# Mutating a nanobody against a HicB-family protein

The surface this nanobody covers combines a threonine-rich helix face with acidic strands and loops, plus an arginine just beyond the helix. It belongs to a HicB-family protein from Gammaproteobacteria, a predicted nuclease of the RNase H fold.

Target sequence: MNAQDYGITVRRVIEEGEPCFEARVRELPDVVEYADTFEEAYELAIDTIETTAEALAEQGRAMPGPQPPADDFSGRITLRVPKTLHRALAHLAEDEGVSLNQHIVTVLSYCQNAPYGAGTPES

Starting nanobody: EVQLLESGGGEVQPGGSLRLSCAASGFKFRLADMHWYRQAPGKQREWVSTIDTGGSTEYASSVKGRFTISRDNAKNTLYLQMSSLRAEDTAVYYCAKVVLFLSYGGVANYWGQGTLVTVKP

A model of the two together, with the target as the first chain:
Amino acid sequence: MNAQDYGITVRRVIEEGEPCFEARVRELPDVVEYADTFEEAYELAIDTIETTAEALAEQGRAMPGPQPPADDFSGRITLRVPKTLHRALAHLAEDEGVSLNQHIVTVLSYCQNAPYGAGTPES
Amino acid sequence: EVQLLESGGGEVQPGGSLRLSCAASGFKFRLADMHWYRQAPGKQREWVSTIDTGGSTEYASSVKGRFTISRDNAKNTLYLQMSSLRAEDTAVYYCAKVVLFLSYGGVANYWGQGTLVTVKP
Repeated sequence: MNAQDYGITVRRVIEEGEPCFEARVRELPDVVEYADTFEEAYELAIDTIETTAEALAEQGRAMPGPQPPADDFSGRITLRVPKTLHRALAHLAEDEGVSLNQHIVTVLSYCQNAPYGAGTPES
Repeated sequence: EVQLLESGGGEVQPGGSLRLSCAASGFKFRLADMHWYRQAPGKQREWVSTIDTGGSTEYASSVKGRFTISRDNAKNTLYLQMSSLRAEDTAVYYCAKVVLFLSYGGVANYWGQGTLVTVKP
């Protein structure tokens, strides 16, 4: 396993009035390392990933592998709307022969590209 | 390089006392939680005590009331004061810096060489 493939973040922080560098590992949320320089904090994080993998392997346990960051935007939204708006959207979707979800996507796409402030949507 | 060096072990009679020390280097000691573990002959290593960065302490039930963990951040040194020692406390004692995974419990990823404590019957 290559420790450099893990999501290592190093940032400058102030601890007890003194600046230092904090390293965190996204796949291993319990890993936090501190050092006086960026490079030292990064190298500690690398070393900690490697030693943790070795320790878990000796116990016959699996360690999370490196993962790309999760997509922050899944395309899924949950909304709570007034009952009257829900009914109107459902009726329009039925009239157009599309799912409620497809109709909502169409309306949102149109509104995102429409001139600001229109009182009645143009379709 | 993270280095941990334990000292202070030895032979003691039941009911006796010892103080273990651990000299730490290669990391910001004051910003790390520190731990003691022990390993008796033929057994797996077991957790003994933890002290966090704020000085809060926790103990295994088998040692609570008899052992005291402490730290000196100015000297980068961890201590374990052991009293009322019993034969079952005979073990190699290790200073540890640990990565804790909730799914796996604690996994110590840095250890010292250990210091032997023998409680003679």

Numbering runs sequentially along each chain, without an antibody scheme. All structures and binding changes here come from a computational model, not from measurements.

At the start, the binder's CDR1 loop meets the target's strands and acidic loops through K28, R30 and L31. In CDR3, K97 pairs with target E33, N109 and Y110 lie against the helix, and Y104 reaches target R61. Each mutant is built on and compared with the best design so far, the working design.

## L102→S and N109→A

Applied to the starting nanobody, L102→S with N109→A favors predicted binding. Binder L102 only grazes target D30, whereas serine hydrogen-bonds to target R61. Alanine at 109 gives up asparagine's hydrogen bonds to target T51 and T52, while binder V99 gains packing on target T48 and binder V107 a backbone hydrogen bond to target Q59.

A smaller residue may let CDR3 settle better against the helix, though this mutant cannot separate the mutations. Both carry forward.

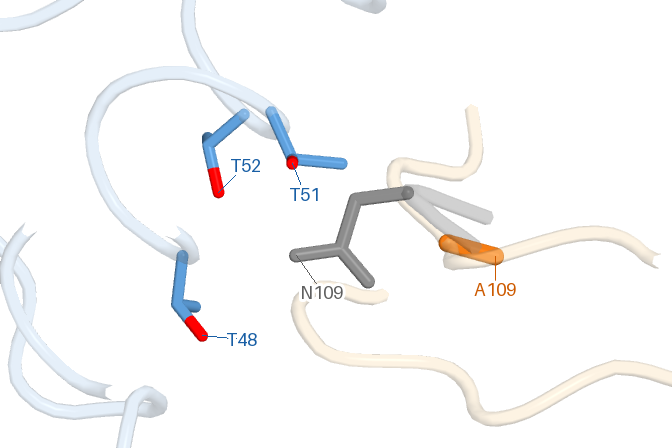
N109→A beside target T48, T51 and T52, with the old side chain gray, the new one orange and target residues blue. These views use one predicted model apiece and draw its polar contacts as dashes; the discussion ignores those that don't recur across predictions.

## Y104→D

If the binder takes on Y104→D, its engagement with the target is predicted to improve. The CDR3 tyrosine rests against target R61. Aspartate keeps that contact and adds a salt bridge and a backbone hydrogen bond, so complementing the arginine's positive charge is a plausible reason. D104 joins the working design.

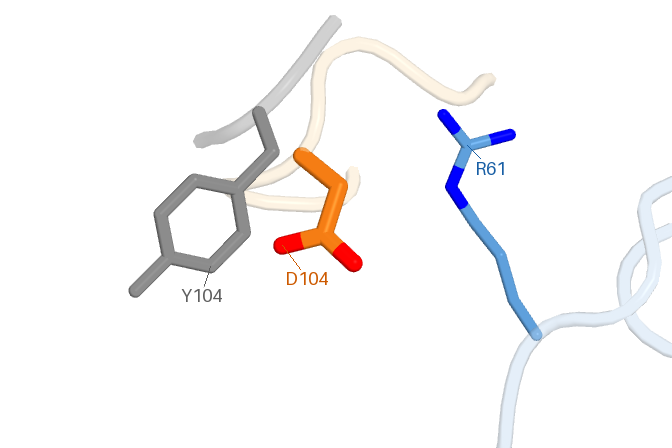
Y104→D beside target R61, with the old binder laid onto the new pose.

## D33→F

With D33→F, computed binding holds steady. Neither side chain at this CDR1 position makes a lasting target contact, so the ring apparently has nothing to grip. Elsewhere, binder L100 loses its packing on target T52. The binder keeps D33.

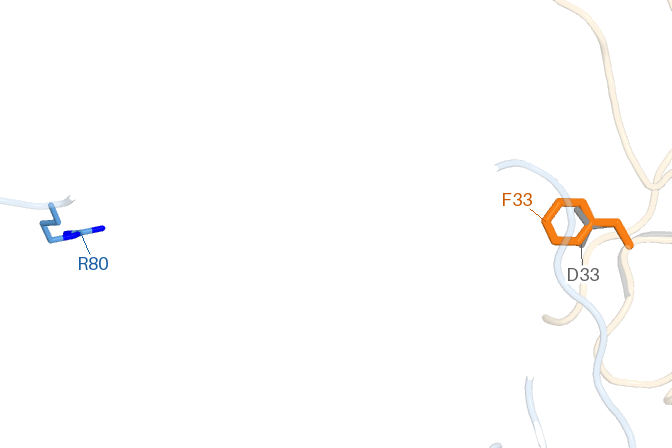
Binder D33→F, shown with target R80.

## R30→Y

Applied to the working design, R30→Y is binding-neutral in the model. This CDR1 arginine forms salt bridges with target E16 and E18 and hydrogen-bonds to the target backbone at E15. Tyrosine simply leans on E16. The salt bridges may be worth little, as often happens when water competes for the charges. R30 stays.

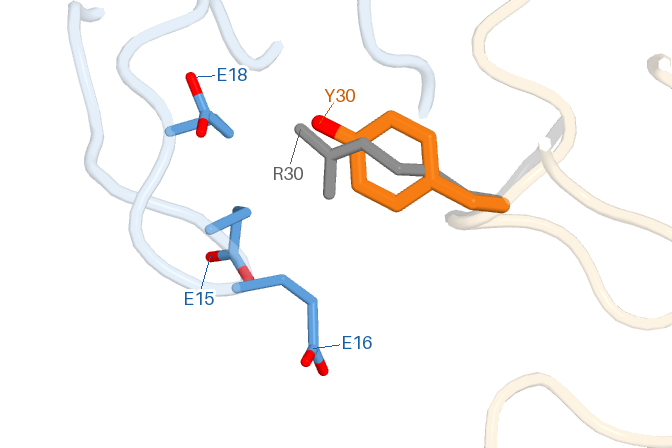
R30→Y near target E15, E16 and E18.

## V99→I

If the binder takes on V99→I, its engagement is expected to strengthen. Valine at this CDR3 position contacts target T48, and isoleucine's extra carbon extends the packing to target T51. Threonines offer methyl groups as well as hydroxyls, which may explain why a hydrophobic side chain suits them. The gain comes despite binder D104 losing its packing and backbone hydrogen bond with target R61. I99 carries forward.

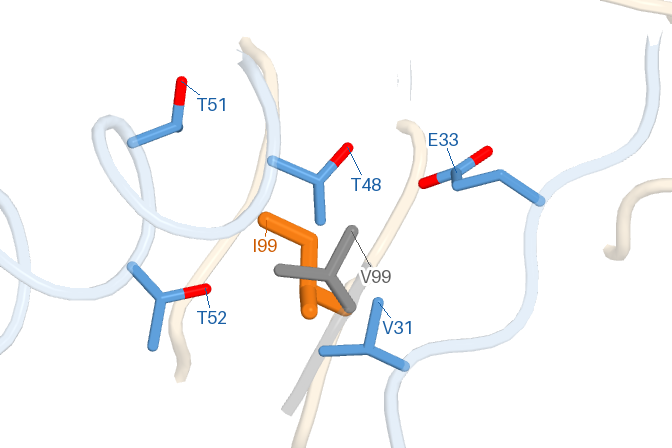
V99→I among target V31, E33, T48, T51 and T52.

## S102→E

With S102→E, predicted binding stays level with the working design. Serine's hydrogen bond to target R61 gives way to a salt bridge and packing. Binder D104 already pairs with that arginine, so another acid may have little to add. S102 stays.

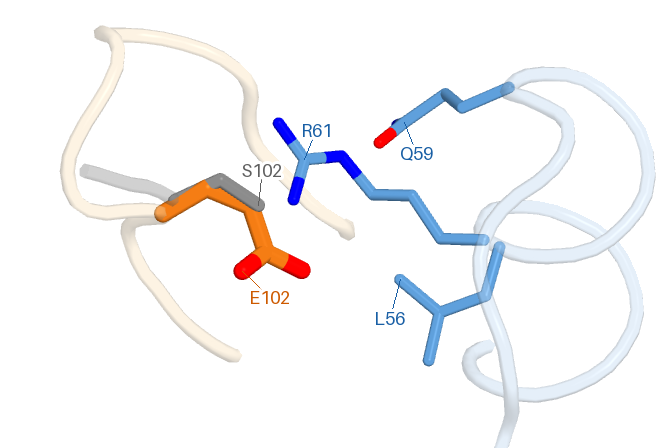
S102→E near target L56, Q59 and R61.

## Y110→V

Applied to the working design, Y110→V strongly disfavors modelled binding. The CDR3 tyrosine lies across target D47, T48 and T51 and hydrogen-bonds to D47 and T48. Valine, short and without a hydroxyl, merely brushes T51. That suggests the tyrosine anchors the loop to the helix, and it is retained.

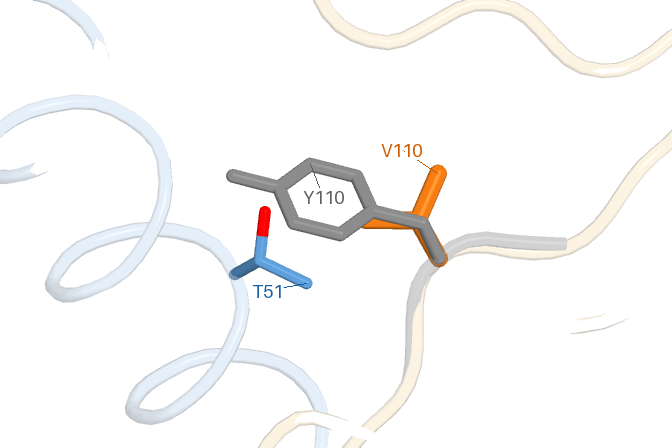
Y110→V beside target T51, with the old binder laid onto the new pose.

## R30→Y alongside I99

If the binder takes on R30→Y now that I99 is present, its predicted engagement is preserved. Tyrosine again contacts target E16 and this time hydrogen-bonds to target E18, while binder K28 adds packing on target D36. The position does not seem to need a charge, but R30 remains in the working design.

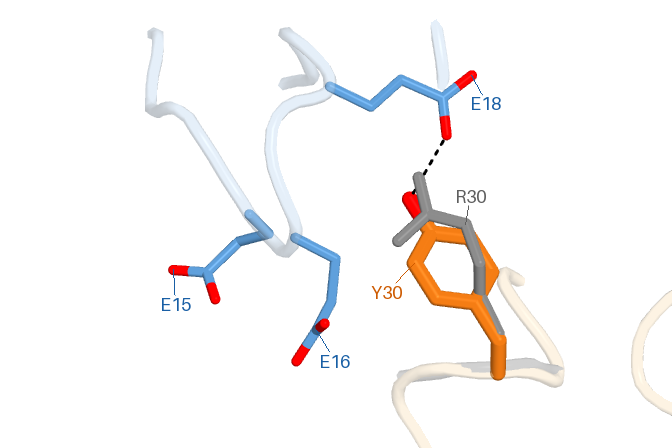
R30→Y with target E15, E16 and E18.

## G106→L and Y110→G

With G106→L and Y110→G together, computed binding deteriorates sharply. L106 makes a backbone hydrogen bond to target R61, but G110 leaves only a faint touch on target T51. The pose shifts, binder I99 comes off target T48 and T51, and binder D104 loses its salt bridge to R61. Either CDR3 mutation could be responsible, and neither is kept.

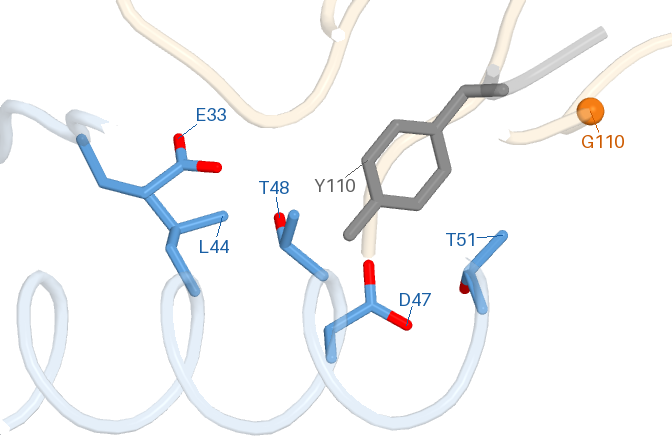
Y110→G in the double mutant, with target E33, L44, D47, T48 and T51.

## G106→A

On its own, G106→A heavily disfavors predicted binding. Glycine hardly touches target Q59 and alanine hardly touches target R61, so their direct contacts don't explain it. However, the pose shifts and binder I99 again leaves target T48 and T51. Glycine allows backbone angles that are costly for other residues, and CDR3 may need that freedom here. G106 stays.

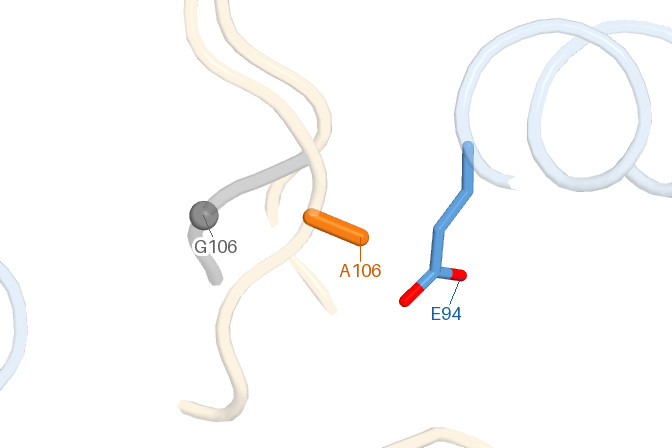
G106→A with target E94, the old binder laid onto the new pose.

## A109→N

If the binder reverts with A109→N, its engagement is expected to be severely impaired. Asparagine regains its hydrogen bonds to target T51 and T52, but its neighbors pay: binder I99 loses target T51, D104 its salt bridge to target R61, and V107 its backbone hydrogen bond to target Q59.

This isolates position 109 and supports the idea that a small side chain lets the whole loop seat. A109 stays.

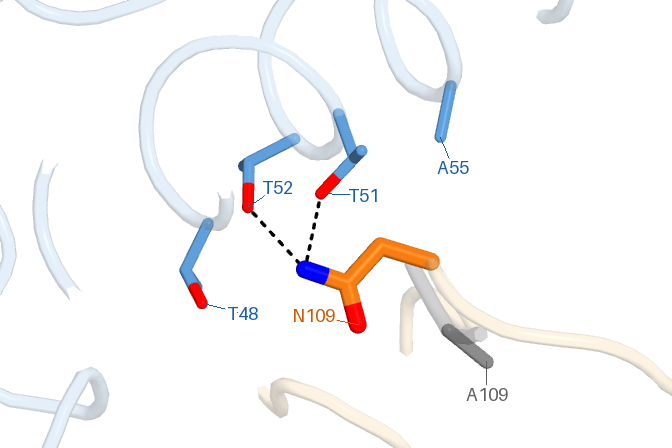
A109→N against target T48, T51, T52 and A55.

## R30→K

With R30→K, modelled binding is essentially unchanged. Lysine keeps the salt bridge to target E18 and drops the one to target E16, which fits the tolerance already seen with tyrosine. The binder keeps R30.

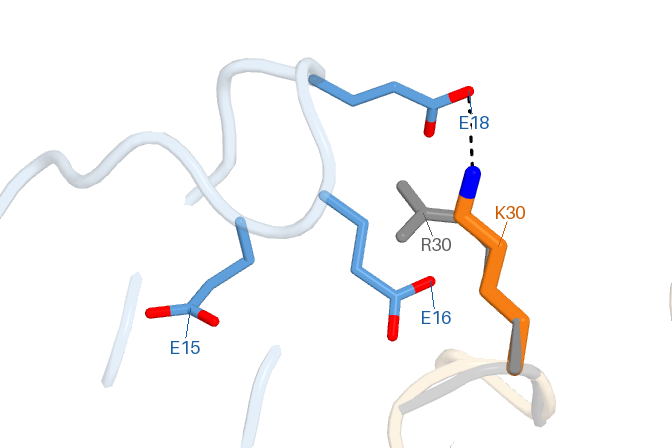
R30→K near target E15, E16 and E18.

## F27→Y

Applied to the working design, F27→Y is neutral for predicted binding. Either ring at this CDR1 position only skims target L44, and the added hydroxyl finds no steady partner on the target. F27 stays.

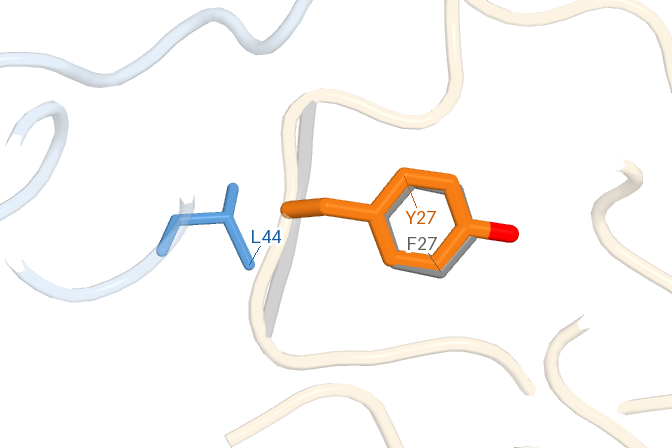
F27→Y beside target L44.

## Y110→G

If the binder takes on Y110→G alone, its computed engagement is greatly weakened. The tyrosine's hydrogen bonds and packing on the target helix disappear, the pose shifts, and binder I99 loses target T48 and T51. Removing this side chain is therefore damaging even with G106 intact, in agreement with the valine mutant. Y110 stays.

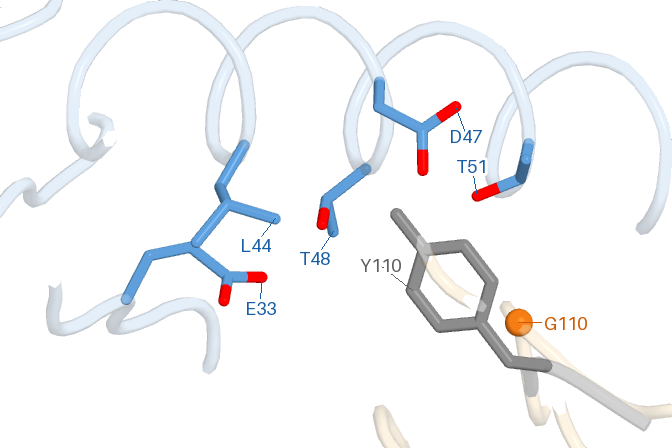
Y110→G with target E33, L44, D47, T48 and T51.

## K28→M

With K28→M, predicted binding holds steady. Methionine preserves this CDR1 lysine's packing against target C20, Y34 and A35 but cannot form its salt bridge with target D36. Binder R30 also loses its pairing with target E18. Lysine's long nonpolar stem may matter more than its charge. K28 remains.

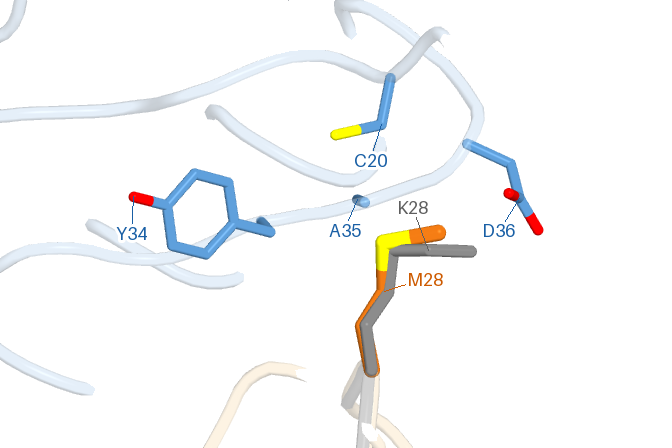
K28→M against target C20, Y34, A35 and D36.

## I99→L

Applied to the working design, I99→L disfavors computed binding. Leucine still contacts target T48 and T51, so its own partners don't explain the drop. Nearby, binder Y110 loses packing on T48, and binder L100 trades target D30 for target L56. Isoleucine's branching close to the backbone may fit better beside the tyrosine while reaching farther than valine. I99 stays.

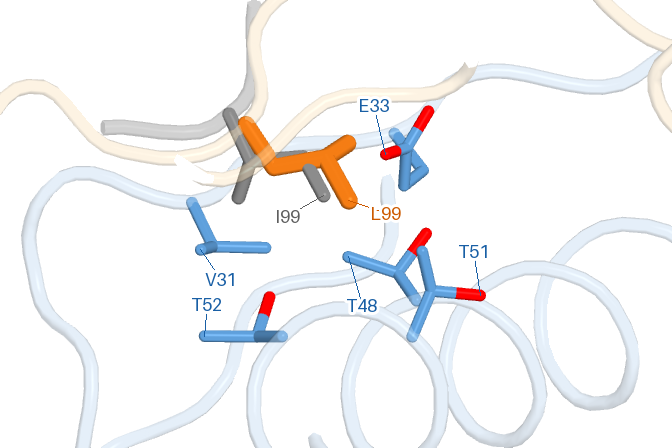
I99→L among target V31, E33, T48, T51 and T52.

## L100→W and A109→T

If the binder takes on L100→W and A109→T, its engagement is predicted to fall steeply. Where leucine contacts target D30, tryptophan spreads across target L28, D30, V31, T52 and L56. Threonine, like alanine, scarcely reaches target T51, and binder Y110 loses packing on target T48.

Extra bulk at either CDR3 position might disturb the loop's fit despite the broader contact, but the effects cannot be separated. Neither mutation is kept.

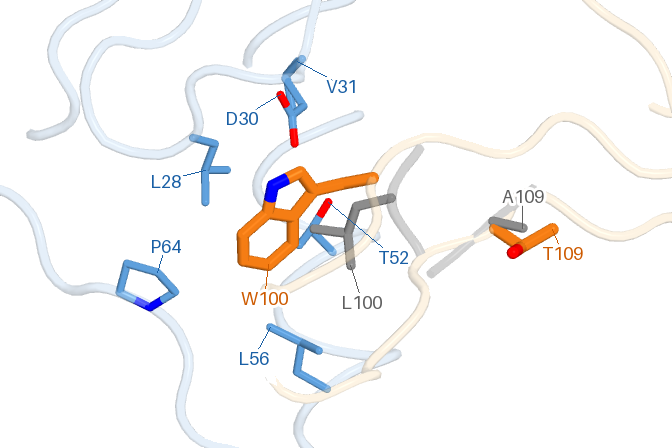
L100→W and A109→T with target L28, D30, V31, T52, L56 and P64.

## The resulting design

The best design carries V99→I, L102→S, Y104→D and N109→A, all in CDR3. It is predicted to bind far better than the starting nanobody, and its interface is modelled with confidence.

Final sequence: EVQLLESGGGEVQPGGSLRLSCAASGFKFRLADMHWYRQAPGKQREWVSTIDTGGSTEYASSVKGRFTISRDNAKNTLYLQMSSLRAEDTAVYYCAKVILFSSDGGVAAYWGQGTLVTVKP

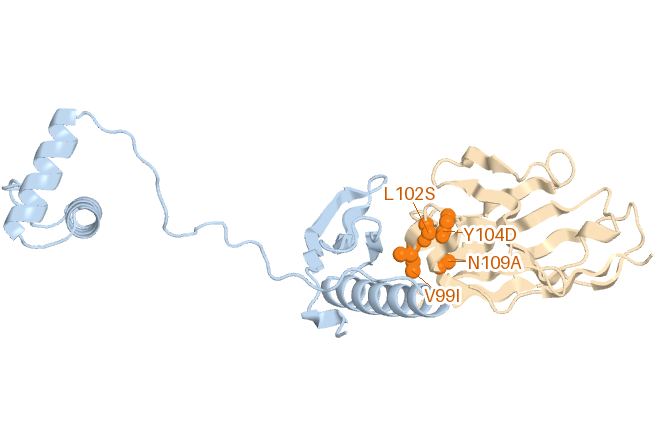
The whole final complex, with the target pale blue, the binder pale orange and side chains that differ from the start as orange spheres.

## What this target wants from a binder

The predictions favor a CDR3 that fits closely against the target helix. Binder Y110 supplies packing and hydrogen bonds around target D47, T48 and T51, and isoleucine at binder position 99 suits those threonines better than valine or leucine. Small residues appear to support that arrangement, with glycine preferred at binder position 106 and alanine at 109.

Beyond the helix, the model favors an acidic partner for target R61, provided by binder D104, with either serine or glutamate at 102. Binder K97 pairs with target E33 and binder L31 packs against target E15, E16 and Y34, though neither is tested by mutation. The CDR1 positions that are tested look forgiving: lysine or methionine serves at 28, and arginine, lysine or tyrosine at 30.

The predictions argue against shrinking binder Y110, giving 106 a side chain, restoring asparagine at 109, or enlarging 100 and 109 together. On this surface, they favor keeping the whole loop seated over adding contacts at a single residue.